Side-chain replacements in an antibody Fv against GhoS

The target is the endoribonuclease GhoS from Salmonella enterica.

Target sequence: MNINTYIITFNDISNLPVKTAVLDAVLLPEGFSKIIADSYGIPRQLPLGSYAVINTMSKSGTERMIKFVCSKNLSIEPEFKTTLRDDYIF

Starting Fv, with the heavy and light chains each numbered sequentially: VH: EVKLEESGGGLVQPGGSMKLSCVASRFLFSLFAMNWVRQSPEKGLEWVAQIFSKKFKYATHYAESVKGRFTISRDDSKSSVYLQMNNLRAEDTGIYYCTGETYHNWGQGTLVTVSA VL: DIVMTQAAPSVPVTPGESVSISCRSSKSLIDDNDENRLYWFLQRPGQSPQLLIYRASKRLSGVPDRFSGSGSGTAFTLRISRVEAEDVGVYYCMQSIETPHTFGAGTKLELK

Co-folded model of the target and the binder:
């Protein structure tokens, strides 16, 4: 069983139908965070509209979970990009 | 700059015990799984043990050769990982490194010599 | 346990030449994200292992571009173009698809 860290970046945050504070209120309780360790372990603050999650799911499984959470709690289908932490440029 | 520093190695007789420590600085240690890896001329590089972060309830995994004799633990408040080694054998001789889940950072290693 | 095999224990080289180092695994290293969980390390004399390449082909920042990794599944290659004196040391491959994480026996790069 492999642990993965993903960085989720929502596209065009200024054009989202909800404010980022509302997105925070939904995602943070689900185990997402706005601060993450990079591959060297250095703490990094993610930019507005980006979140980190650490889990044992694949990228596609993680994307399905995010879509479900956004649809269920916010009635939105946002566009976002999922990046493995080790590929993310901070 | 991130640093990992191992300590606690030395000379020990077969059947003896020893505890290794690894302290991390400038490192968000609490989010990382941590590994011990050892190196000997006979076996080369050998993964020894892993401890997961608090999110995964500090789950542990061990190489079969050390299971039941070695215990990995961590103290996130001290940014430290430990390896308690009991019932030591000659084949446990080597340099012990700590390294994070990404294998990006390695300590300098601490030498363990198990000899009569 | 996954066996990692580096068939050549040493490779002699003249500075300026290019060299390839092979690594094979007893099991596919492709994970659920279609990524190869394969690492390359260099250990220079008297030093700790240093990560060069992760996920078979991704070069760490600060590693010269003369180092490149390739391969997939069970067969992998580290290529070093225009070898320099500082490239001397032992090169190890490692898998992290499952525990125990396992290393190859190493390939020593030696100047002729």
């Amino acid at each position: 069983m492999n642990i993965n860290t993903y960085i989720i970046t929502f596209n065009d945050i200024s054009n989202l139908p909800v404010k980022t504070a509302v997105l925070d209120a939904v995602l943070l309780p689900e185990g997402f965070s706005k601060i993450i360790a990079d591959s060297y372990g250095i703490p990094r603050q993610l930019p507005l509209g980006s979140y980190a999650v650490i889990n044992t799911m694949s990228k596609s499984g993680t994307e399905r979970m995010i879509k479900f959470v956004c649809s269920k709690n916010l009635s939105i289908e946002p566009e976002f990009k999922t990046t493995l932490r080790d590929d993310y440029i901070f | 700059e991130v640093k990992l520093e191992e300590s606690g190695g030395g000379l020990v007789q077969p059947g003896g015990s020893m505890k290794l420590s690894c302290v991390a600085s400038r490192f968000l240690f609490s989010l990382f799984a941590m590994n011990w890896v050892r190196q000997s001329p006979e076996k080369g590089l050998e993964w020894v043990a892993q401890i997961f972060s608090k999110k995964f309830k500090y789950a542990t995994h061990y190489a079969e050769s050390v299971k039941g004799r070695f215990t990995i633990s961590r103290d996130d408040s001290k940014s430290s990982v430990y390896l308690q080694m009991n019932n030591l054998r000659a084949e446990d001789t080597g340099i012990y490194y700590c390294t994070g889940e990404t294998y990006h950072n390695w300590g300098q290693g601490t030498l363990v010599t198990v000899s009569a | 346990d996954i066996v990692m095999t580096q068939a050549a224990p040493s490779v002699p080289v003249t500075p300026g030449e290019s060299v390839s180092i092979s690594c094979r695994s007893s099991k596919s290293l492709i994970d659920d994200n279609d990524e190869n969980r394969l690492y390359w390390f260099l250990q220079r004399p008297g030093q700790s292992p240093q990560l060069l390449i992760y996920r078979a082909s991704k070069r760490l920042s600060g590693v010269p571009d003369r180092f490149s990794g390739s391969g997939s599944g069970t067969a992998f290659t580290l290529r070093i173009s225009r070898v320099e004196a500082e490239d001397v040391g032992v090169y190890y491959c490692m898998q992290s698809i499952e525990t125990p994480h396992t290393f190859g026996a190493g390939t020593k790069l030696e100047l002729k």

Every structure and every effect on binding described here comes from calculation, not from experiment.

1. The first variant changes heavy leucine 28 to glycine, heavy phenylalanine 56 to tyrosine and light serine 96 to glycine. It is predicted to weaken binding greatly, so the starting design remains the reference. In CDR-H1, heavy Gly28 keeps the main-chain hydrogen bond to target Gly41 but has no side chain to cover target Ala37 and Pro43. In CDR-H2, heavy Tyr56 adds hydrogen bonds to the backbone of target Ile54 and Asn55, while light position 96 stays peripheral. The lost leucine packing is a plausible cause, though the replacements are not tested separately.

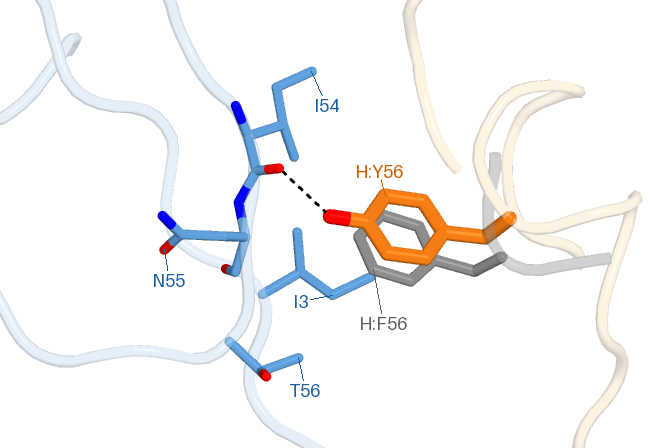
Heavy phenylalanine 56 to tyrosine, with the old side chain in gray, the new one in orange, and target Ile3, Ile54, Asn55 and Thr56 in blue. The close-ups each come from a single predicted structure, whose polar contacts are dashed; the discussion ignores those that don't recur across predictions.

2. Changing heavy phenylalanine 27 to histidine, light aspartate 32 to serine and light serine 96 to glycine leaves predicted affinity about the same, and the reference stands. Heavy His27 still lies against target Gly41 but gives up the phenylalanine's contact with target Tyr40. Light positions 32 and 96 only graze target Ser58 and Asn2, respectively, before and after. Since light Gly96 is tolerated here, it is unlikely to be the main source of the loss in variant 1.

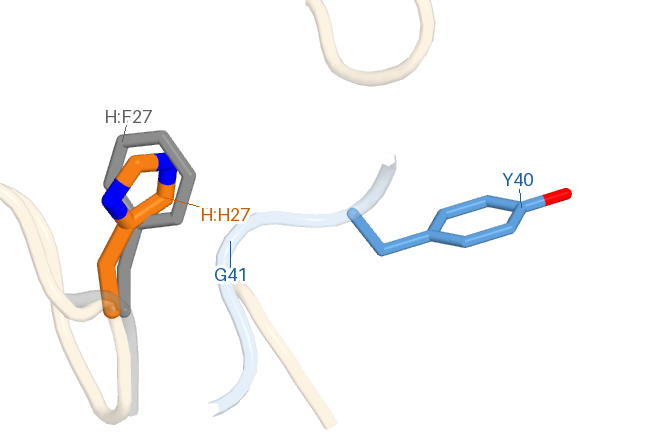
Heavy phenylalanine 27 to histidine, beside target Tyr40 and Gly41.

3. Heavy leucine 31 to valine, light aspartate 32 to glutamate and light arginine 37 to phenylalanine together give a predicted loss and are not kept. The shorter heavy Val31 no longer reaches target Ile36, and its neighbor heavy Phe32 loses contact with target Ser39 and Arg85. In CDR-L1, light Arg37 rests on target Asn2 and hydrogen-bonds to target Asn4, whereas phenylalanine has no side-chain donor and hardly meets the target. The longer light Glu32 does reach target Ser58, but this apparently cannot make up for the rest.

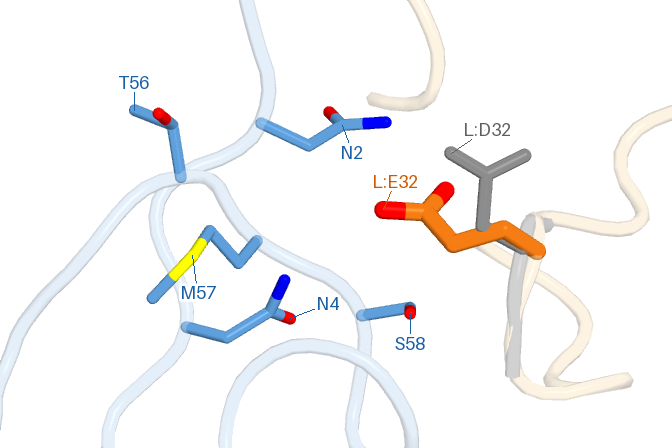
Light aspartate 32 to glutamate, with target Asn2, Asn4, Thr56, Met57 and Ser58.

4. This variant takes heavy leucine 28 to isoleucine, heavy phenylalanine 52 to tyrosine and light leucine 60 to tryptophan. It is strongly disfavored by the calculation and is dropped. The replaced residues offer little explanation: both heavy-chain positions keep their partners, and light Trp60 in CDR-L2 gains contact with target Ser39 and Tyr40. Light Ser61 even adds a hydrogen bond to that tyrosine. The losses lie elsewhere, as heavy Leu31 leaves target Ile36 and heavy Phe32 leaves target Ser39 and Arg85. The new branching or bulk may disturb how CDR-H1 sits.

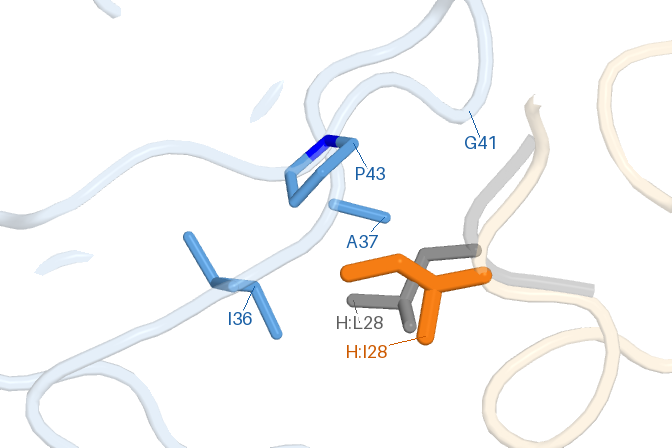
Heavy leucine 28 to isoleucine, with target Ile36, Ala37, Gly41 and Pro43.

5. With light serine 96 to alanine and light threonine 99 to proline, the calculation sees essentially no change, and the reference is retained. Both positions are in CDR-L3. Light residue 96 only brushes target Asn2 in either form, and light residue 99 has no lasting contact as threonine or proline. The hydroxyl groups removed here seem to contribute little to the interface.

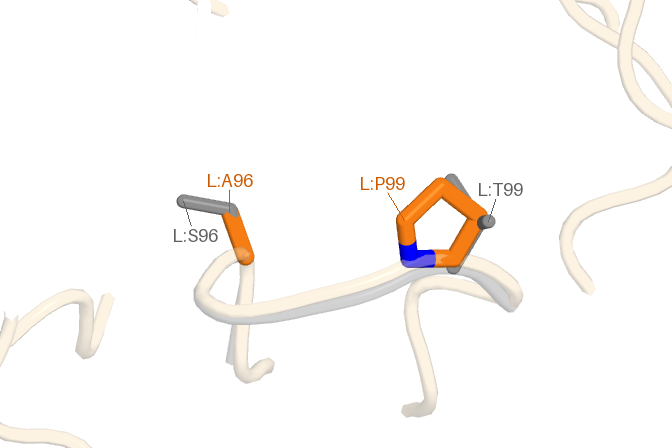
Light serine 96 to alanine and light threonine 99 to proline, with no target residue near enough to be drawn.

6. Next come heavy histidine 104 to leucine and light asparagine 33 to proline. Predicted affinity decreases sharply, and neither is carried forward. Heavy Leu104 in CDR-H3 covers target Ser39 and Tyr40, as the histidine does. Light Asn33, however, hydrogen-bonds to target Tyr6 and the backbone of target Lys59, and proline loses steady contact altogether. Proline cannot donate a hydrogen bond and also constrains the loop, which makes it the likelier cause. A new hydrogen bond from light Tyr54 to target Asp87 does not rescue the variant.

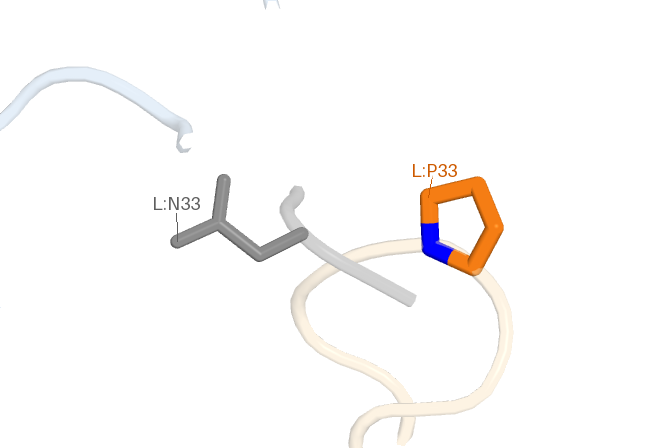
Light asparagine 33 to proline, with the old binder superimposed on the new pose and no target residue near enough to be drawn.

7. The combination of heavy asparagine 105 to aspartate, light lysine 58 to aspartate and light serine 96 to threonine underperforms the reference in silico and is set aside. Heavy Asn105 hydrogen-bonds to the backbone of target Tyr40, and aspartate loses that bond, probably because it lacks the amide donor. At light position 58, a salt bridge with target Asp87 becomes a close approach of like charges. Either change could account for the result, while light Thr96 remains at the margin.

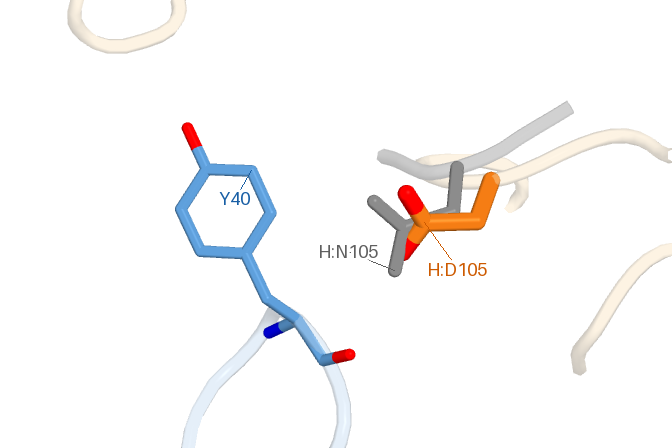
Heavy asparagine 105 to aspartate, beside target Tyr40.

8. Changing light asparagine 33 to serine and light glutamate 35 to phenylalanine is predicted to weaken binding, so the reference stays. Light Ser33 preserves the hydrogen bond to the backbone of target Lys59 but not the one to target Tyr6, perhaps because it is too short to span them. Light Phe35 gains a hydrophobic contact with target Leu84. One reading is that the bond to the tyrosine is worth more than this added packing.

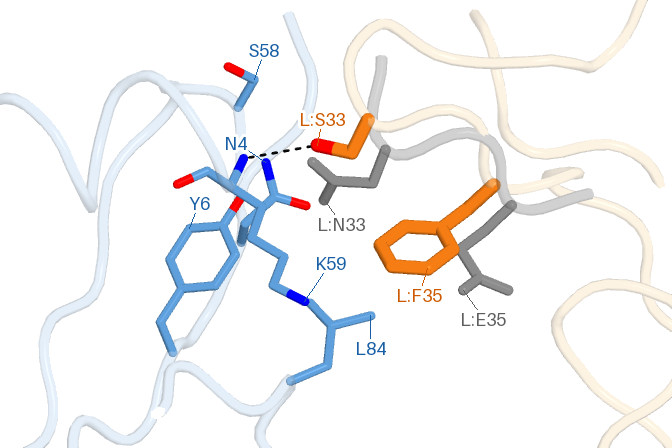
Light asparagine 33 to serine and light glutamate 35 to phenylalanine, with target Asn4, Tyr6, Ser58, Lys59 and Leu84.

9. Light serine 61 to glutamate and light isoleucine 97 to tyrosine produce neither a clear predicted gain nor a loss, and the reference is unchanged. Light residue 61 only skims target Tyr40 either way. Light residue 97 bonds to target Asn2 through its main chain, which tyrosine can do as well as isoleucine. The hydrogen bond from light Arg37 to target Asn4 disappears without evident cost, suggesting that its loss alone does not explain variant 3.

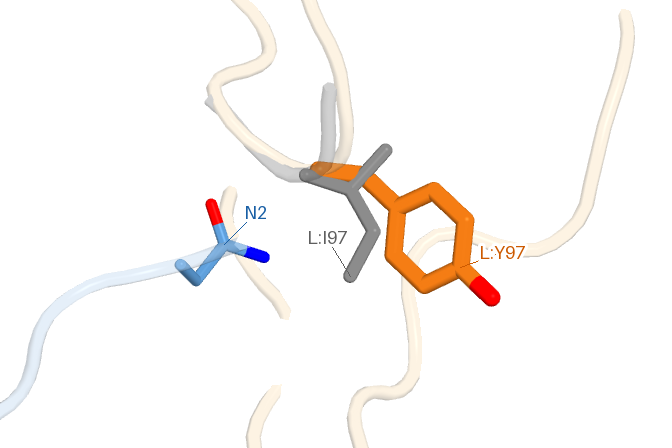
Light isoleucine 97 to tyrosine, beside target Asn2.

10. Heavy phenylalanine 56 to leucine is paired with heavy glutamate 101 to tyrosine. The calculation disfavors the pair, and it is not adopted. Heavy Leu56 retains target Ile3 and Ile54 but loses target Asn55, and adjacent heavy Lys55 loses its bond to the target backbone. In CDR-H3, heavy Tyr101 meets target Ile3 and hydrogen-bonds to target Thr5 and Arg85, at the expense of the glutamate's salt bridge with that arginine. These neutral contacts seem insufficient to offset losing the charge pair, the ring at heavy position 56, or both.

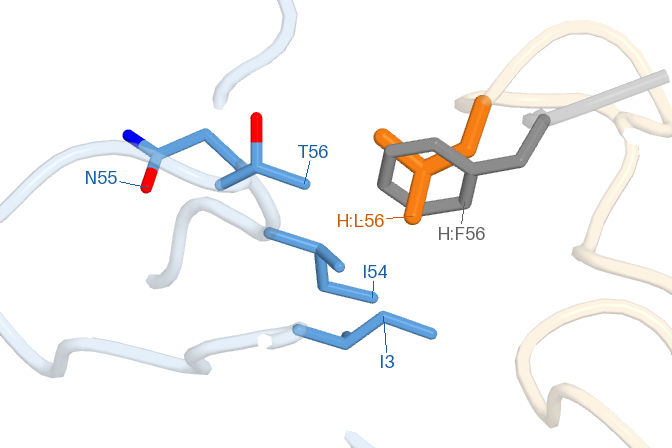
Heavy phenylalanine 56 to leucine, with target Ile3, Ile54, Asn55 and Thr56.

11. Changing heavy leucine 28 to phenylalanine and heavy histidine 104 to phenylalanine is predicted to strengthen binding, and this variant becomes the reference. Heavy Phe28 keeps the contacts with target Ala37 and Pro43 and the main-chain bond to target Gly41, and its ring extends onto target Ile35 and Ile36. Heavy Phe104 lies against target Ser39 and Tyr40, as the histidine did. Wider coverage of the hydrophobic patch by heavy Phe28 is the most visible explanation, although a less polar ring beside the target tyrosine could also contribute.

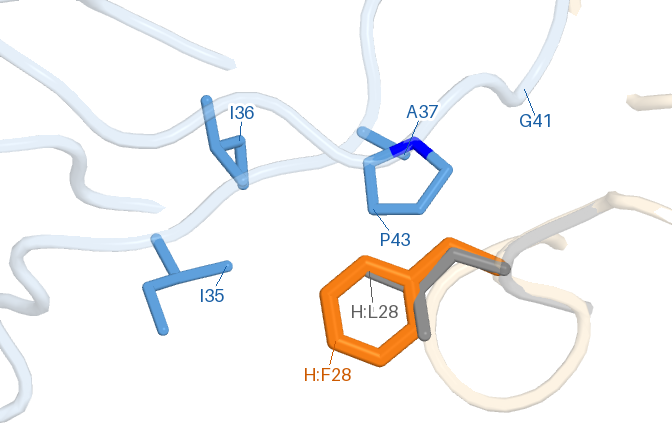
Heavy leucine 28 to phenylalanine, with target Ile35, Ile36, Ala37, Gly41 and Pro43.

12. On this new reference, heavy arginine 26 to glycine, heavy phenylalanine 52 to tyrosine and heavy phenylalanine 56 to tyrosine bring a large predicted loss and are discarded. Both tyrosines keep the existing hydrophobic contacts, and heavy Tyr52 adds packing and a hydrogen bond at target Met1. Heavy residue 26 is marginal to the interface, yet further along its loop heavy Phe28 loses target Ile35 and heavy Leu31 loses target Ile36. Glycine may loosen CDR-H1, or the added hydroxyls may be costly to bury. Each tyrosine also appears in an earlier large predicted loss, though never alone.

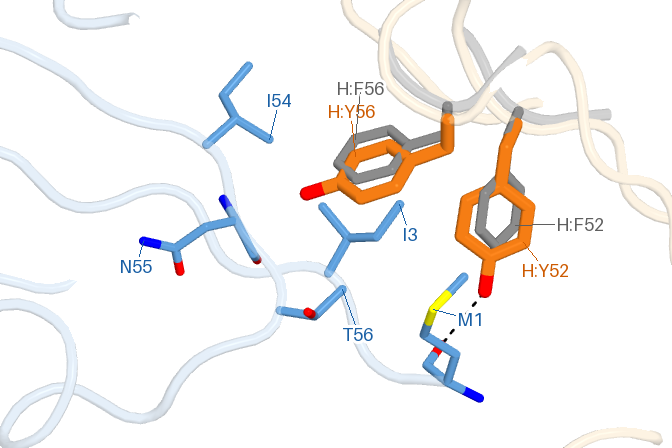
Heavy phenylalanines 52 and 56 each changed to tyrosine, with target Met1, Ile3, Ile54, Asn55 and Thr56.

13. A variant carrying heavy phenylalanine 56 to methionine and light asparagine 33 to glutamine underperforms by a wide margin in silico, leaving the reference in place. Heavy Met56 holds target Ile3 but not Ile54, and heavy Lys55 again loses its bond to the backbone of target Ile54. Light Gln33 hydrogen-bonds to target Asn4 and Tyr6 but no longer to the backbone of target Lys59. Taken with variant 10, this suggests that a ring at heavy position 56 helps seat its neighbor, though the longer light-chain amide may share the blame.

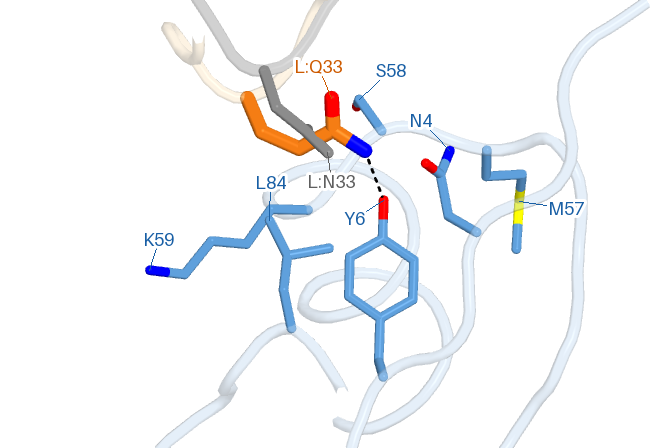
Light asparagine 33 to glutamine, with target Asn4, Tyr6, Met57, Ser58, Lys59 and Leu84.

14. Here the replacements are heavy phenylalanine 52 to isoleucine, heavy lysine 55 to glutamine and light leucine 60 to valine. Predicted affinity increases, and all three pass into the reference. Heavy Ile52 still sits against target Ile3, heavy Gln55 keeps the bond to the backbone of target Ile54, and light Val60 remains at the fringe of target Tyr40. Heavy Asn105 gains some packing against that tyrosine. Such similar contacts do not really explain the gain, but they indicate that neither the ring at heavy 52 nor the charge at heavy 55 is required.

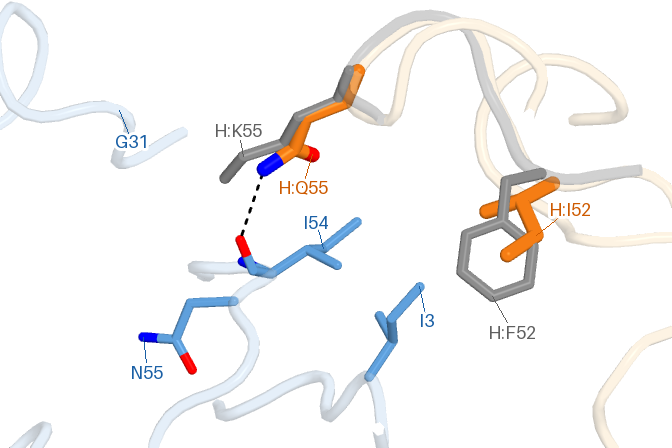
Heavy lysine 55 to glutamine and heavy phenylalanine 52 to isoleucine, with target Ile3, Gly31, Ile54 and Asn55.

15. Light asparagine 33 to isoleucine, together with light isoleucine 97 to tyrosine, is disfavored by the calculation and is not retained. Light Ile33 touches target Ser58 and Leu84, but its hydrocarbon side chain cannot reproduce the hydrogen bonds to target Tyr6 and Lys59. Light Tyr97 this time loses the main-chain bond to target Asn2. Because that tyrosine is tolerated in variant 9, the missing asparagine is the stronger suspect, although the backgrounds differ.

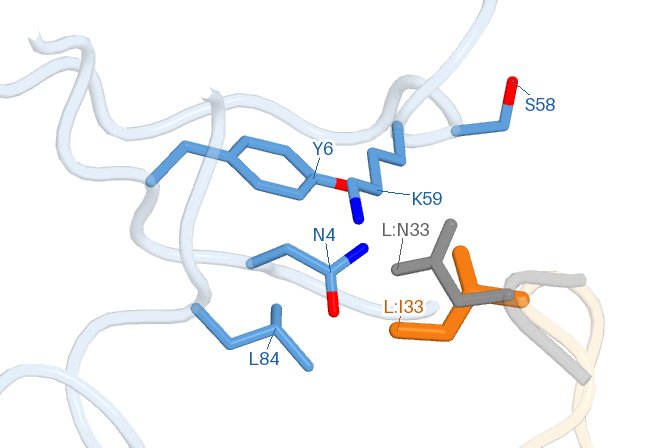
Light asparagine 33 to isoleucine, with target Asn4, Tyr6, Ser58, Lys59 and Leu84.

16. Changing heavy leucine 31 to glutamine and heavy phenylalanine 32 to methionine has no appreciable predicted effect, and the reference holds. Heavy Gln31 keeps contact with target Ile36, reaches target Ile54 and hydrogen-bonds to the backbone of target Ala37. Heavy Met32 covers target Ala37 and Gly41, as the phenylalanine does. The new hydrogen bond may only repay the cost of taking an amide out of water.

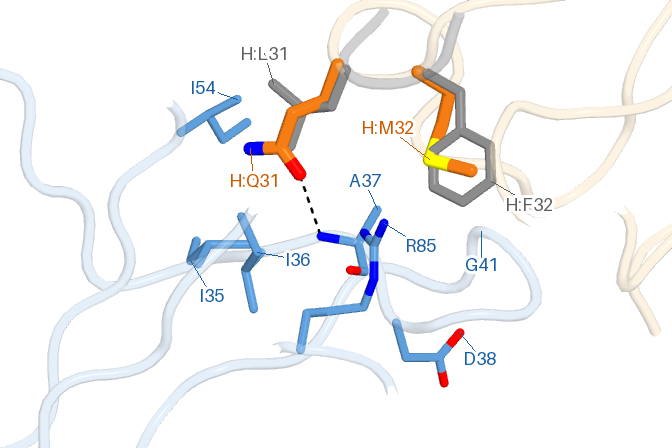
Heavy phenylalanine 32 to methionine and heavy leucine 31 to glutamine, with target Ile35 through Asp38, Gly41, Ile54 and Arg85.

The best design overall is variant 14, which outperforms the starting Fv in silico and has a confidently modelled interface. It carries heavy Phe28 and Phe104 from variant 11, along with heavy Ile52, heavy Gln55 and light Val60.

Final sequence: VH: EVKLEESGGGLVQPGGSMKLSCVASRFFFSLFAMNWVRQSPEKGLEWVAQIISKQFKYATHYAESVKGRFTISRDDSKSSVYLQMNNLRAEDTGIYYCTGETYFNWGQGTLVTVSA VL: DIVMTQAAPSVPVTPGESVSISCRSSKSLIDDNDENRLYWFLQRPGQSPQLLIYRASKRVSGVPDRFSGSGSGTAFTLRISRVEAEDVGVYYCMQSIETPHTFGAGTKLELK

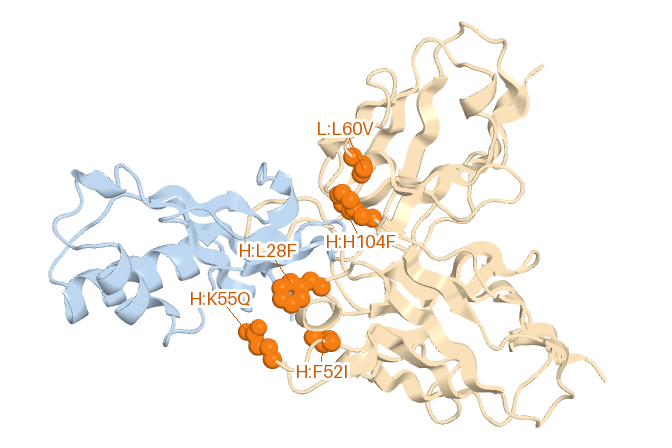
The whole final complex, with the target in pale blue, the binder in pale orange and the side chains that differ from the start as orange spheres.

Against GhoS, the predictions favor a heavy chain that covers two largely nonpolar patches. The target stretch from Ile35 to Pro43 is best served by a broad ring at heavy 28, with heavy Phe104 against target Tyr40 and a side chain at heavy 31 long enough to reach target Ile36, as leucine and glutamine are. At target Ile3 and Ile54, the preferred combination is phenylalanine at heavy 56, a nonpolar residue such as isoleucine at heavy 52, and a hydrogen-bond donor at heavy 55.

Around these patches, the predictions favor keeping specific polar partners: light Asn33 for target Tyr6 and Lys59, heavy Asn105 for the backbone of target Tyr40, heavy Glu101 for target Arg85, and positive charge in CDR-L2, supplied by light Arg55 in the final model, for target Asp87. They argue against glycine or isoleucine at heavy 28, tyrosine at heavy 52, an acid at light 58, and every replacement tried at heavy 56 or light 33. Light positions 61, 96 and 99 appear to offer little either way. Because every variant combines replacements, these preferences for single positions remain inferences, best supported where different variants point the same way.